# Antibody substitutions against a Photobacterium LprI family protein

The target is a lysozyme inhibitor LprI family protein from Photobacterium, possibly a single domain of it.

Target sequence: MTSTDHLTQTEMNQMASDSYNRSLSKMNEIYSQLMNKLDNDQTEAYGSAQSKWIEYIEAHARSVANMYKGGSIYPLIYYSELETLVFERTARLQSELDELENIGLP

Starting antibody Fv, numbered sequentially within the heavy and light chains: VH: QVQLVQSGAEVKKPGSSVKVSCKASGGSSSIPALSWVRQAPGQGLEWMGGILPIYDFANYAQKFQGRVTITADESTSTAYMELSSLRSEDTAVYYCARGDLLLSTHFRSIFRNFDIWGQGTTVTVSS VL: QSALTQPASVSASPGQSITISCTGTSSDVGYAYPVSWYQQHPGKAPKLLIFDTDERPSGVSHRFSGSKSGNTASLTISGLQAEDEADYYCASYAGSLRAVFGTGTKVTVL

Folding the sequences together gives this model.
């Protein structure tokens, strides 16, 4: 890793947003692999759970960041919280995908 | 190679204030995140507060709220911690420690890992 | 915010493995916040051993590893050596841009 010299607020907020989006993309790749292994009933249940989970983390990250509403630090806190939750979800989805692959279900 | 060099030892009377400095040198001219951590004799590490100079934002542990002020001067790459209304239980070694983006690709860690530490400043509070 | 709970001391013979626990709450360690670990030899500043719960900085031995489950993080030292005798601290993010350290664990090499 290399040190970043002379960062501005805008650059740090953009880096936080970019970091969250990369984590989200990784989660979506694993989610797609999981969906490809499921039957129609399972696909519907997982899709509903995933959609509501996304709504939940956005609401939760706003609640955490709202203490800083109107300040330039708000996006840093918002995206940092989102990335934290996405990281945890990604590990969960990976574990579920591994289980399906190990027991040979379609 | 970044180093954090702190000001020298201080002996203070109860009720007074102390201001400890922490100067960054040998690398980046900016301090993305800096914390102050103290350690009383024979005791553990205690986080006091931190600052994000880029955002001009500092926050403090509840125990120290109202007694501690942390500031930074970007032109000199120096941060300061001032602790007021000193008591004998404030006798400790005071460390500054840098949080850095270099160790993690994830912003959830920017203020939570302390990769570079100052040498410590002993503050003794006695009558 | 209360300090994270660590055992006061752990000891083992050279070559053995030890594990140090760090127990917090669902609002810090258990919330998915990353944990870091620090080694401190007597009279010296702490040194970062583990960041992001299980990552090692460059120059830190592969004998050190970290993990987390629920409200508890763990540091494992395998192949214990004499220079590992030191105090060890965990730290976690505690919300609102605050951090909290564990109570510390003295490791003794027998």
């Amino acid at each position: 890793m290399t040190s970043t010299d002379h960062l501005t607020q805008t650059e740090m907020n953009q880096m936080a947003s970019d970091s969250y989006n990369r984590s989200l993309s990784k989660m979506n790749e694993i989610y797609s692999q999981l969906m490809n292994k499921l039957d129609n009933d399972q696909t519907e249940a997982y899709g509903s759970a995933q959609s509501k989970w996304i709504e939940y983390i956005e609401a939760h990250a706003r609640s955490v960041a709202n203490m800083y509403k109107g300040g330039s630090i708000y996006p840093l806190i918002y995206y940092s919280e989102l990335e934290t939750l996405v990281f945890e979800r990604t590990a969960r989805l990976q574990s579920e995908l591994d289980e399906l692959e190990n027991i040979g279900l379609p | 190679q970044v180093q954090l060099v702190q000001s020298g030892a201080e002996v203070k009377k109860p009720g007074s204030s102390v201001k400890v400095s922490c100067k960054a040198s040998g690398g980046s001219s900016s301090i993305p995140a800096l914390s102050w951590v103290r350690q009383a004799p024979g005791q553990g590490l205690e986080w006091m507060g931190g600052i994000l100079p880029i955002y001009d934002f500092a926050n403090y542990a509840q125990k120290f709220q109202g007694r501690v002020t942390i500031t930074a001067d970007e032109s000199t790459s120096t941060a300061y911690m001032e602790l007021s209304s000193l008591r004998s239980e404030d006798t400790a070694v005071y460390y500054c420690a840098r949080g850095d983006l270099l160790l993690s690709t994830h912003f959830r860690s920017i203020f939570r890992n302390f990769d570079i530490w100052g040498q410590g400043t002993t503050v003794t509070v006695s009558s | 915010q209360s300090a994270l709970t660590q055992p006061a001391s752990v000891s083992a013979s050279p070559g053995q493995s030890i594990t140090i626990s760090c127990t917090g709450t669902s609002s810090d360690v258990g919330y998915a916040y990353p944990v870091s670990w620090y080694q401190q030899h007597p009279g010296k500043a702490p040194k970062l051993l583990i960041f992001d719960t299980d990552e090692r900085p460059s120059g830190v031995s592969h004998r050190f590893s970290g993990s987390k489950s629920g409200n508890t993080a763990s540091l494992t030292i395998s192949g214990l050596q004499a220079e590992d005798e030191a105090d060890y601290y965990c730290a976690s993010y505690a919300g609102s841009l605050r951090a909290v350290f564990g109570t510390g664990t003295k490791v003794t090499v027998l």

Every structure and binding outcome here is predicted, and none is measured.

## 1. Heavy S30I and Y55W

Heavy S30 grazes target T4, D5 and H6. Heavy Y55 lies against target Q9, M12, S72, I73 and L76 and hydrogen-bonds to N13. The variant ranks worse, leaving the starting design as the incumbent.

I30 meets target D5 and L7. W55 keeps the packing but bonds to S72 instead of N13, while heavy H106 loses its bond to target E83. The larger ring may fit less well, though either substitution could be responsible.

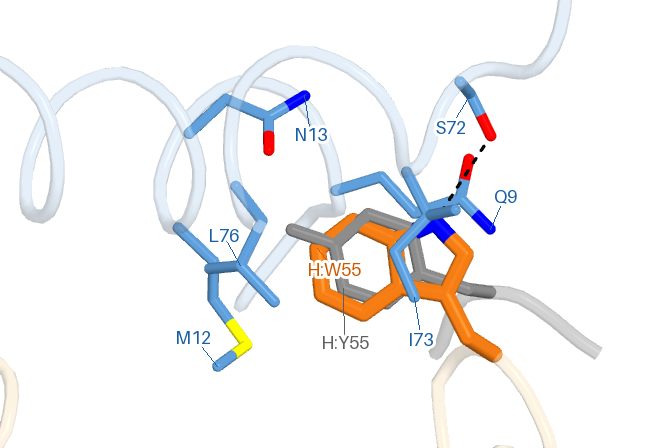
Heavy Y55W is shown with target M12, N13, S72 and L76, with the old side chain gray, the new one orange and target residues blue. Throughout, dashed lines are the polar contacts of just the one model drawn; some don't hold up in repeat predictions, and the text doesn't count them.

## 2. Heavy I54V and Y55R

Heavy I54 rests on target L7, T8, Q9 and M12, with a backbone bond to Q9, beside heavy Y55. Computed binding goes down sharply, and the incumbent stays.

No reliable pose emerges. Shortening I54 while putting a charge on this largely nonpolar patch plausibly removes an anchor.

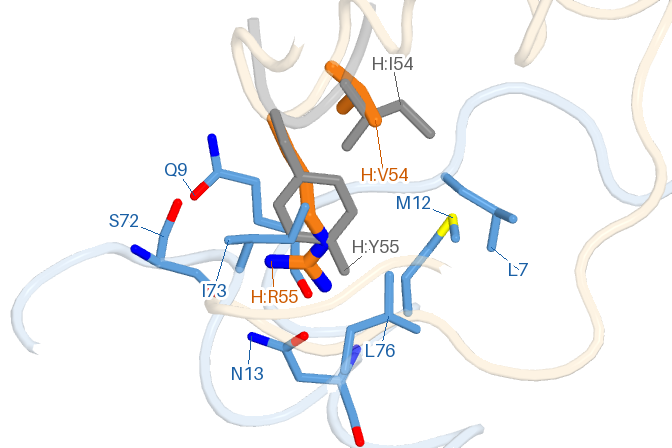
Heavy Y55R and I54V are laid onto the earlier pose near target L7, Q9, M12 and I73.

## 3. Heavy L52W and light L97V

Heavy L52 brushes target I73 and L76, and light L97 sits against target I77. The pair comes out behind in the prediction and is dropped.

W52 reaches target M12 and L76, but V97 nearly loses I77, and the bond from heavy H106 to target E83 disappears. The added packing apparently does not repay these losses.

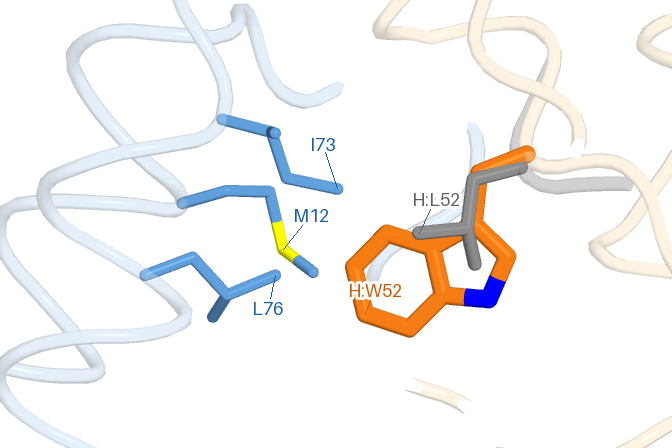
Heavy L52W is shown with target M12, I73 and L76.

## 4. Heavy Y55V and S104G

Heavy Y55 spans the patch from target Q9 to L76, whereas heavy S104 has no stable contact. The variant ranks far worse and is discarded.

Its placement is uncertain. Valine is probably too short to replace the ring, and glycine may also loosen heavy CDR3.

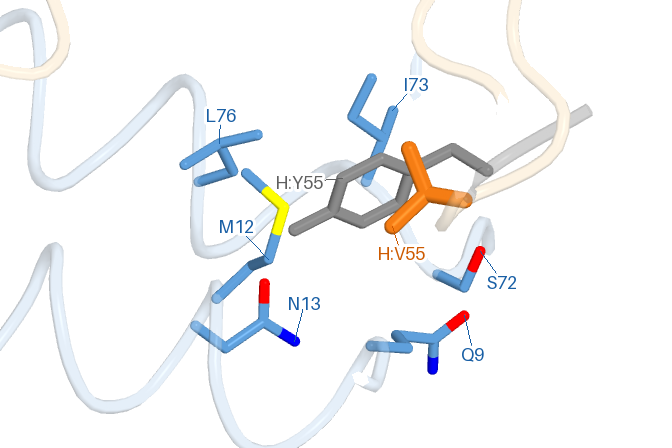
Heavy Y55V is shown with target Q9, M12, N13, I73 and L76.

## 5. Heavy S28A, heavy L102S and light V29Y

Heavy S28 hydrogen-bonds to target D5, heavy L102 skims target T4, and light V29 makes no lasting contact. The modelled interface improves, and all three substitutions enter the incumbent.

A28 rests against D5, S102 has no stable partner, and light Y29 reaches target E88. Heavy P32 gains target L7 and M12, and heavy T105 gains R22, while heavy R108 leaves F87. Broader packing may explain the gain, but no single substitution can be credited.

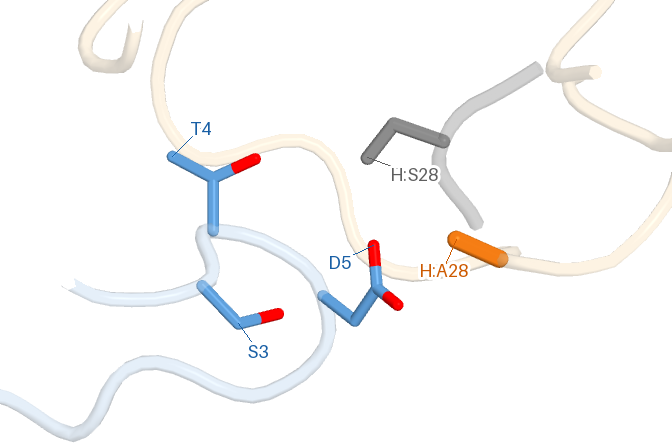
Heavy S28A is shown with target S3, T4 and D5.

## 6. Heavy Y55I and light A32I

Heavy Y55 now bonds to the target Q9 backbone as well as N13. Light A32 lightly touches target F87 and A91. These substitutions are predicted to diminish binding greatly, and neither is kept.

I55 retains only Q9 and I73, heavy I54 loses its backbone bond to Q9, and light I32 merely grazes F87. Hydrophobicity alone seems a poor replacement for tyrosine's reach and hydroxyl.

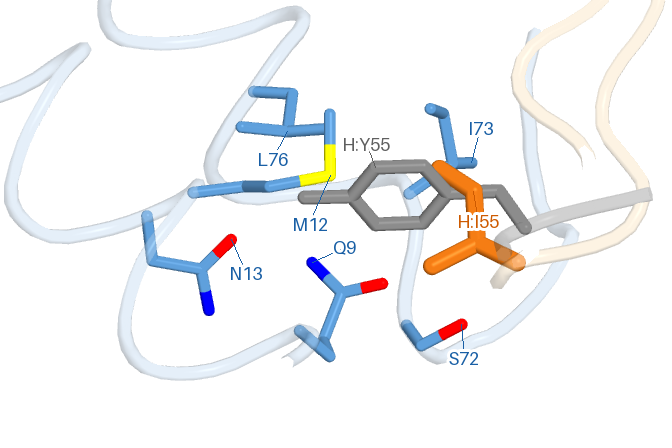
Heavy Y55I is shown with target Q9, M12, N13, I73 and L76.

## 7. Heavy I54N and light Y33M

Heavy I54 contacts target T8, Q9 and M12, while light Y33 covers target T84 and F87. Computed binding is essentially unchanged, so the incumbent stands.

N54 trades packing for a hydrogen bond to the target L7 backbone and preserves the bond to Q9. M33 keeps both of tyrosine's partners. Each position appears tolerant, although opposing effects could cancel.

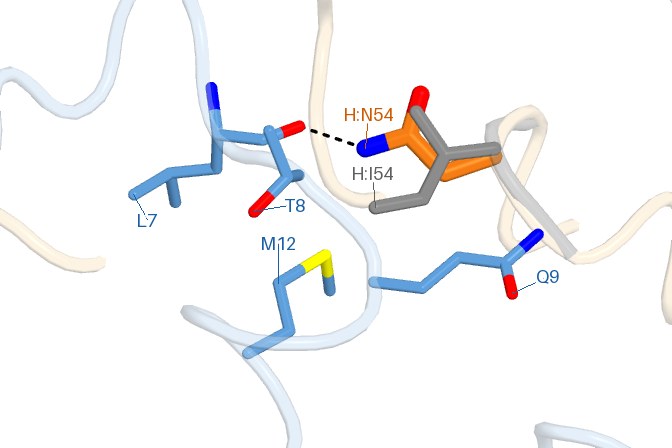
Heavy I54N is shown with target L7, T8, Q9 and M12.

## 8. Heavy R108S and light Y29H

Heavy R108 lies along target S80 and E83, forming a salt bridge with E83 and a hydrogen bond to T84. Light Y29 touches target E88. The variant comes out ahead in the prediction and becomes the incumbent.

S108 bonds to E83 through both backbone and side chain, while H29 has no stable contact. Light Y33 gains a bond to target E88, and heavy F57 takes up target I77 as light L97 releases it. Compact hydrogen bonding may suit E83 better than a long, flexible arginine, though the substitutions are not separated.

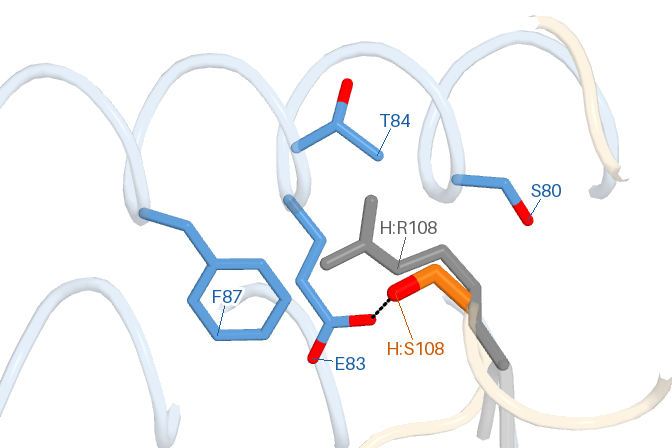
Heavy R108S is shown with target S80, E83, T84 and F87.

## 9. Heavy S29F and S108P

Heavy S29 hydrogen-bonds to target H6, and heavy S108 to target E83. The modelled interface deteriorates severely, and both serines stay.

F29 finds no partner, and P108 only brushes S80 and E83. Bonds from heavy T105 to target S19 and light Y33 to target E88 also vanish. Proline has neither a backbone NH nor a hydroxyl to offer E83, which likely contributes.

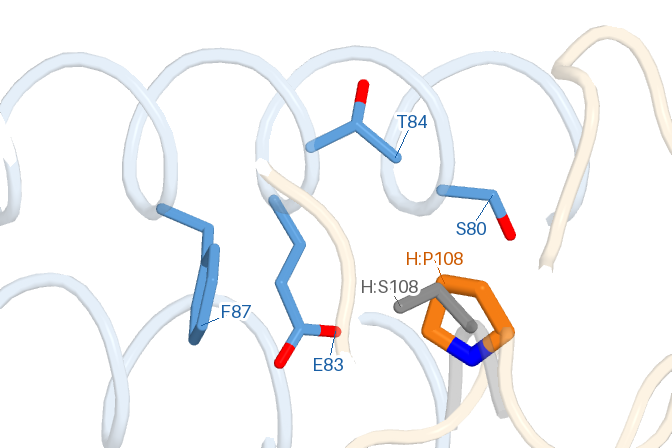
Heavy S108P is shown with target S80, E83, T84 and F87.

## 10. Heavy S102N, heavy F107H and light Y33F

Heavy S102 grazes target T4. Heavy F107 nestles among target M12, M15, A16 and L76, with backbone bonds to S19 and E83. Light Y33 contacts target F87 and bonds to E88. This combination ranks far worse and is set aside.

N102 gains a bond to T4, but H107 loses both methionines and E83, and F33 lacks the hydroxyl for E88. The smaller, polar histidine probably fills the greasy pocket poorly.

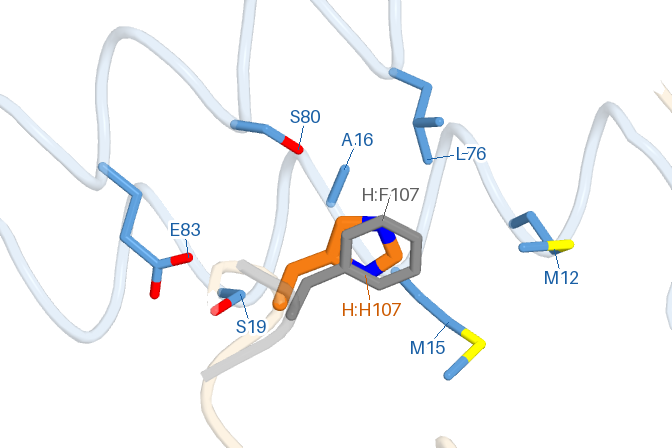
Heavy F107H is shown with target M12, M15, A16, L76 and E83.

## 11. Heavy D100L and light H29Y

Neither heavy D100 nor light H29 holds a stable target contact. Computed binding goes up, and the incumbent adopts both substitutions.

The restored Y29 now lies against target A91 and R92 and hydrogen-bonds to R92. L100 makes no lasting contact, but heavy L103 gains a backbone bond to target R22, and heavy S108 settles against target S80 and E83. Tyrosine's reach and an indirect effect on heavy CDR3 are both plausible causes.

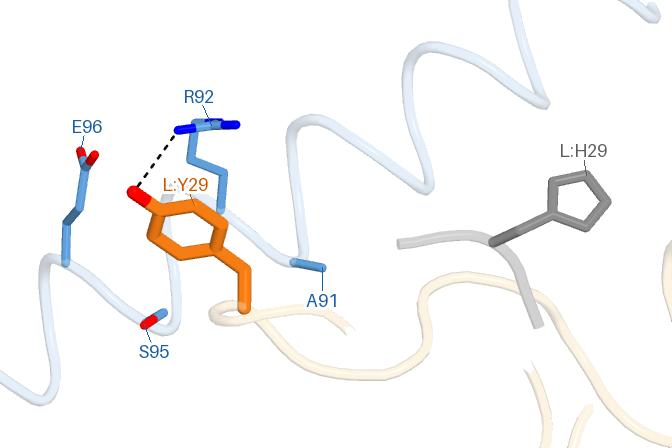
Light H29Y is shown near target A91, R92 and S95, with the old binder laid onto the new pose.

## 12. Heavy L103Q and light P34Y

Heavy L103 bonds through its backbone to target R22, and light P34 rests on target F87. The variant falls behind in the prediction and is not retained.

Both contacts survive, but light Y29 loses packing on target R92, and light Y33 on T84. Replacing the rigid proline may reshape light CDR1.

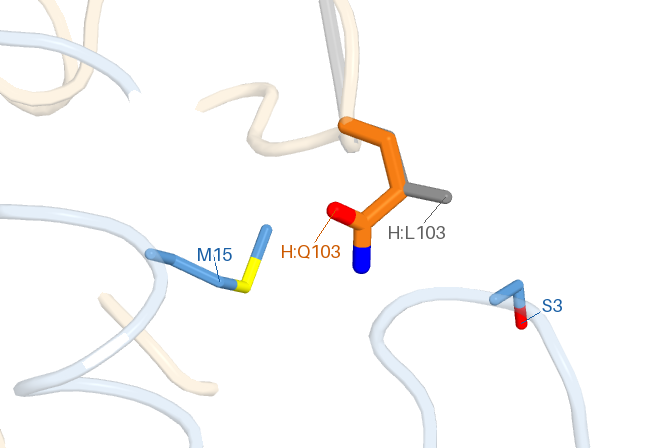
Heavy L103Q is shown with target S3 and M15.

## 13. Heavy S102D and light D28G

Heavy S102 and light D28 only skim target M15 and S95, respectively. The pair is predicted to diminish binding markedly, so the incumbent remains.

D102 brushes target M1, and G28 has no stable contact. Heavy T105 and F107 lose backbone bonds to target S19 and E83, respectively. The substituted residues' own contacts do not explain so large a drop.

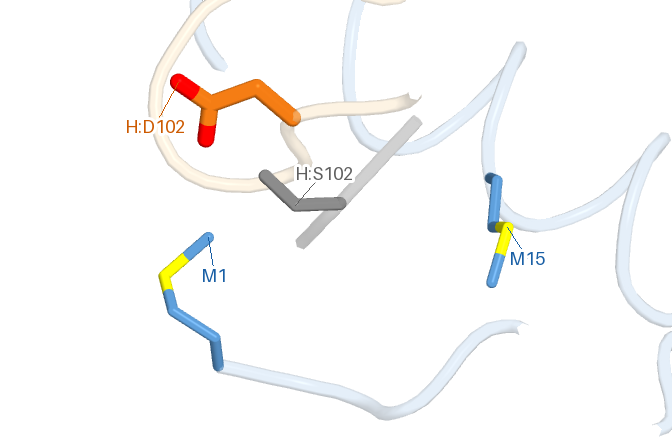
Heavy S102D is shown with target M1 and M15.

## 14. Heavy L101V and F107E

Heavy L101 leans on target M15, which also lines the pocket holding heavy F107. Computed binding goes down steeply, and the variant is rejected.

The pose shifts: V101 loses contact, and E107 forms a salt bridge with target R22 instead of filling the pocket. Heavy L103 and T105 lose backbone bonds to target R22 and S19. The charge pair seemingly cannot replace the lost nonpolar packing.

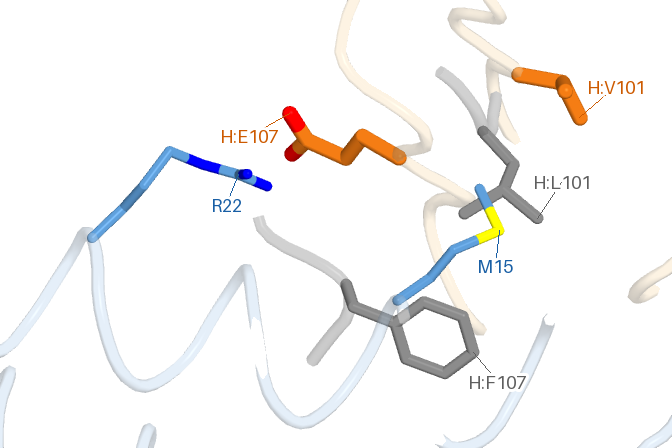
Heavy F107E and L101V are shown near target M15 and R22, with the old binder laid onto the new pose.

## The best design and what the predictions favor

The best design comes from step 11 and carries heavy S28A, D100L, L102S and R108S with light V29Y. It ranks far better than the start, and its interface is confidently predicted.

Final sequence: VH: QVQLVQSGAEVKKPGSSVKVSCKASGGASSIPALSWVRQAPGQGLEWMGGILPIYDFANYAQKFQGRVTITADESTSTAYMELSSLRSEDTAVYYCARGLLSLSTHFSSIFRNFDIWGQGTTVTVSS VL: QSALTQPASVSASPGQSITISCTGTSSDYGYAYPVSWYQQHPGKAPKLLIFDTDERPSGVSHRFSGSKSGNTASLTISGLQAEDEADYYCASYAGSLRAVFGTGTKVTVL

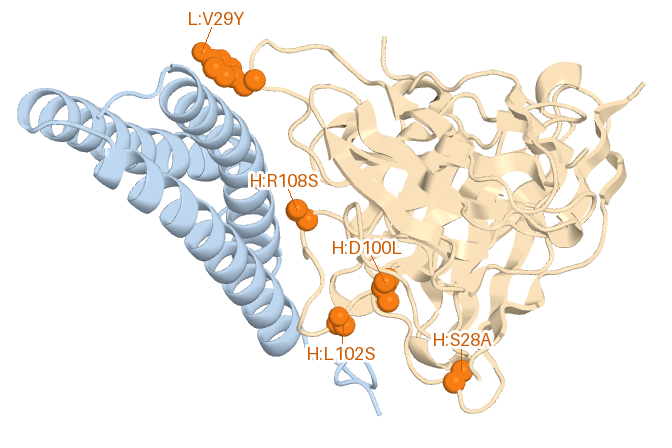
The final complex shows the target in pale blue, the binder in pale orange and side chains that differ from the start as orange spheres.

The predictions favor two aromatic anchors flanking target M12 and L76: heavy Y55, which also hydrogen-bonds to Q9 and N13, and heavy F107, which also covers M15 and A16. Heavy F57 extends the packing to target Y68, I73 and I77. Heavy CDR3 supplies backbone bonds to target S19, R22 and E83, with a small hydrogen-bond donor favored at heavy 108. Light Y29 and Y33 offer rings and hydroxyls to target R92 and E88, although histidine and methionine, respectively, are tolerated in some backgrounds.

Because substitutions always come in groups, individual effects remain inferences. With that caveat, the predictions favor avoiding aliphatic, charged or bulkier replacements at heavy 55, polar residues at heavy 107, proline at heavy 108, and changes that disrupt the backbone bonds of heavy CDR3.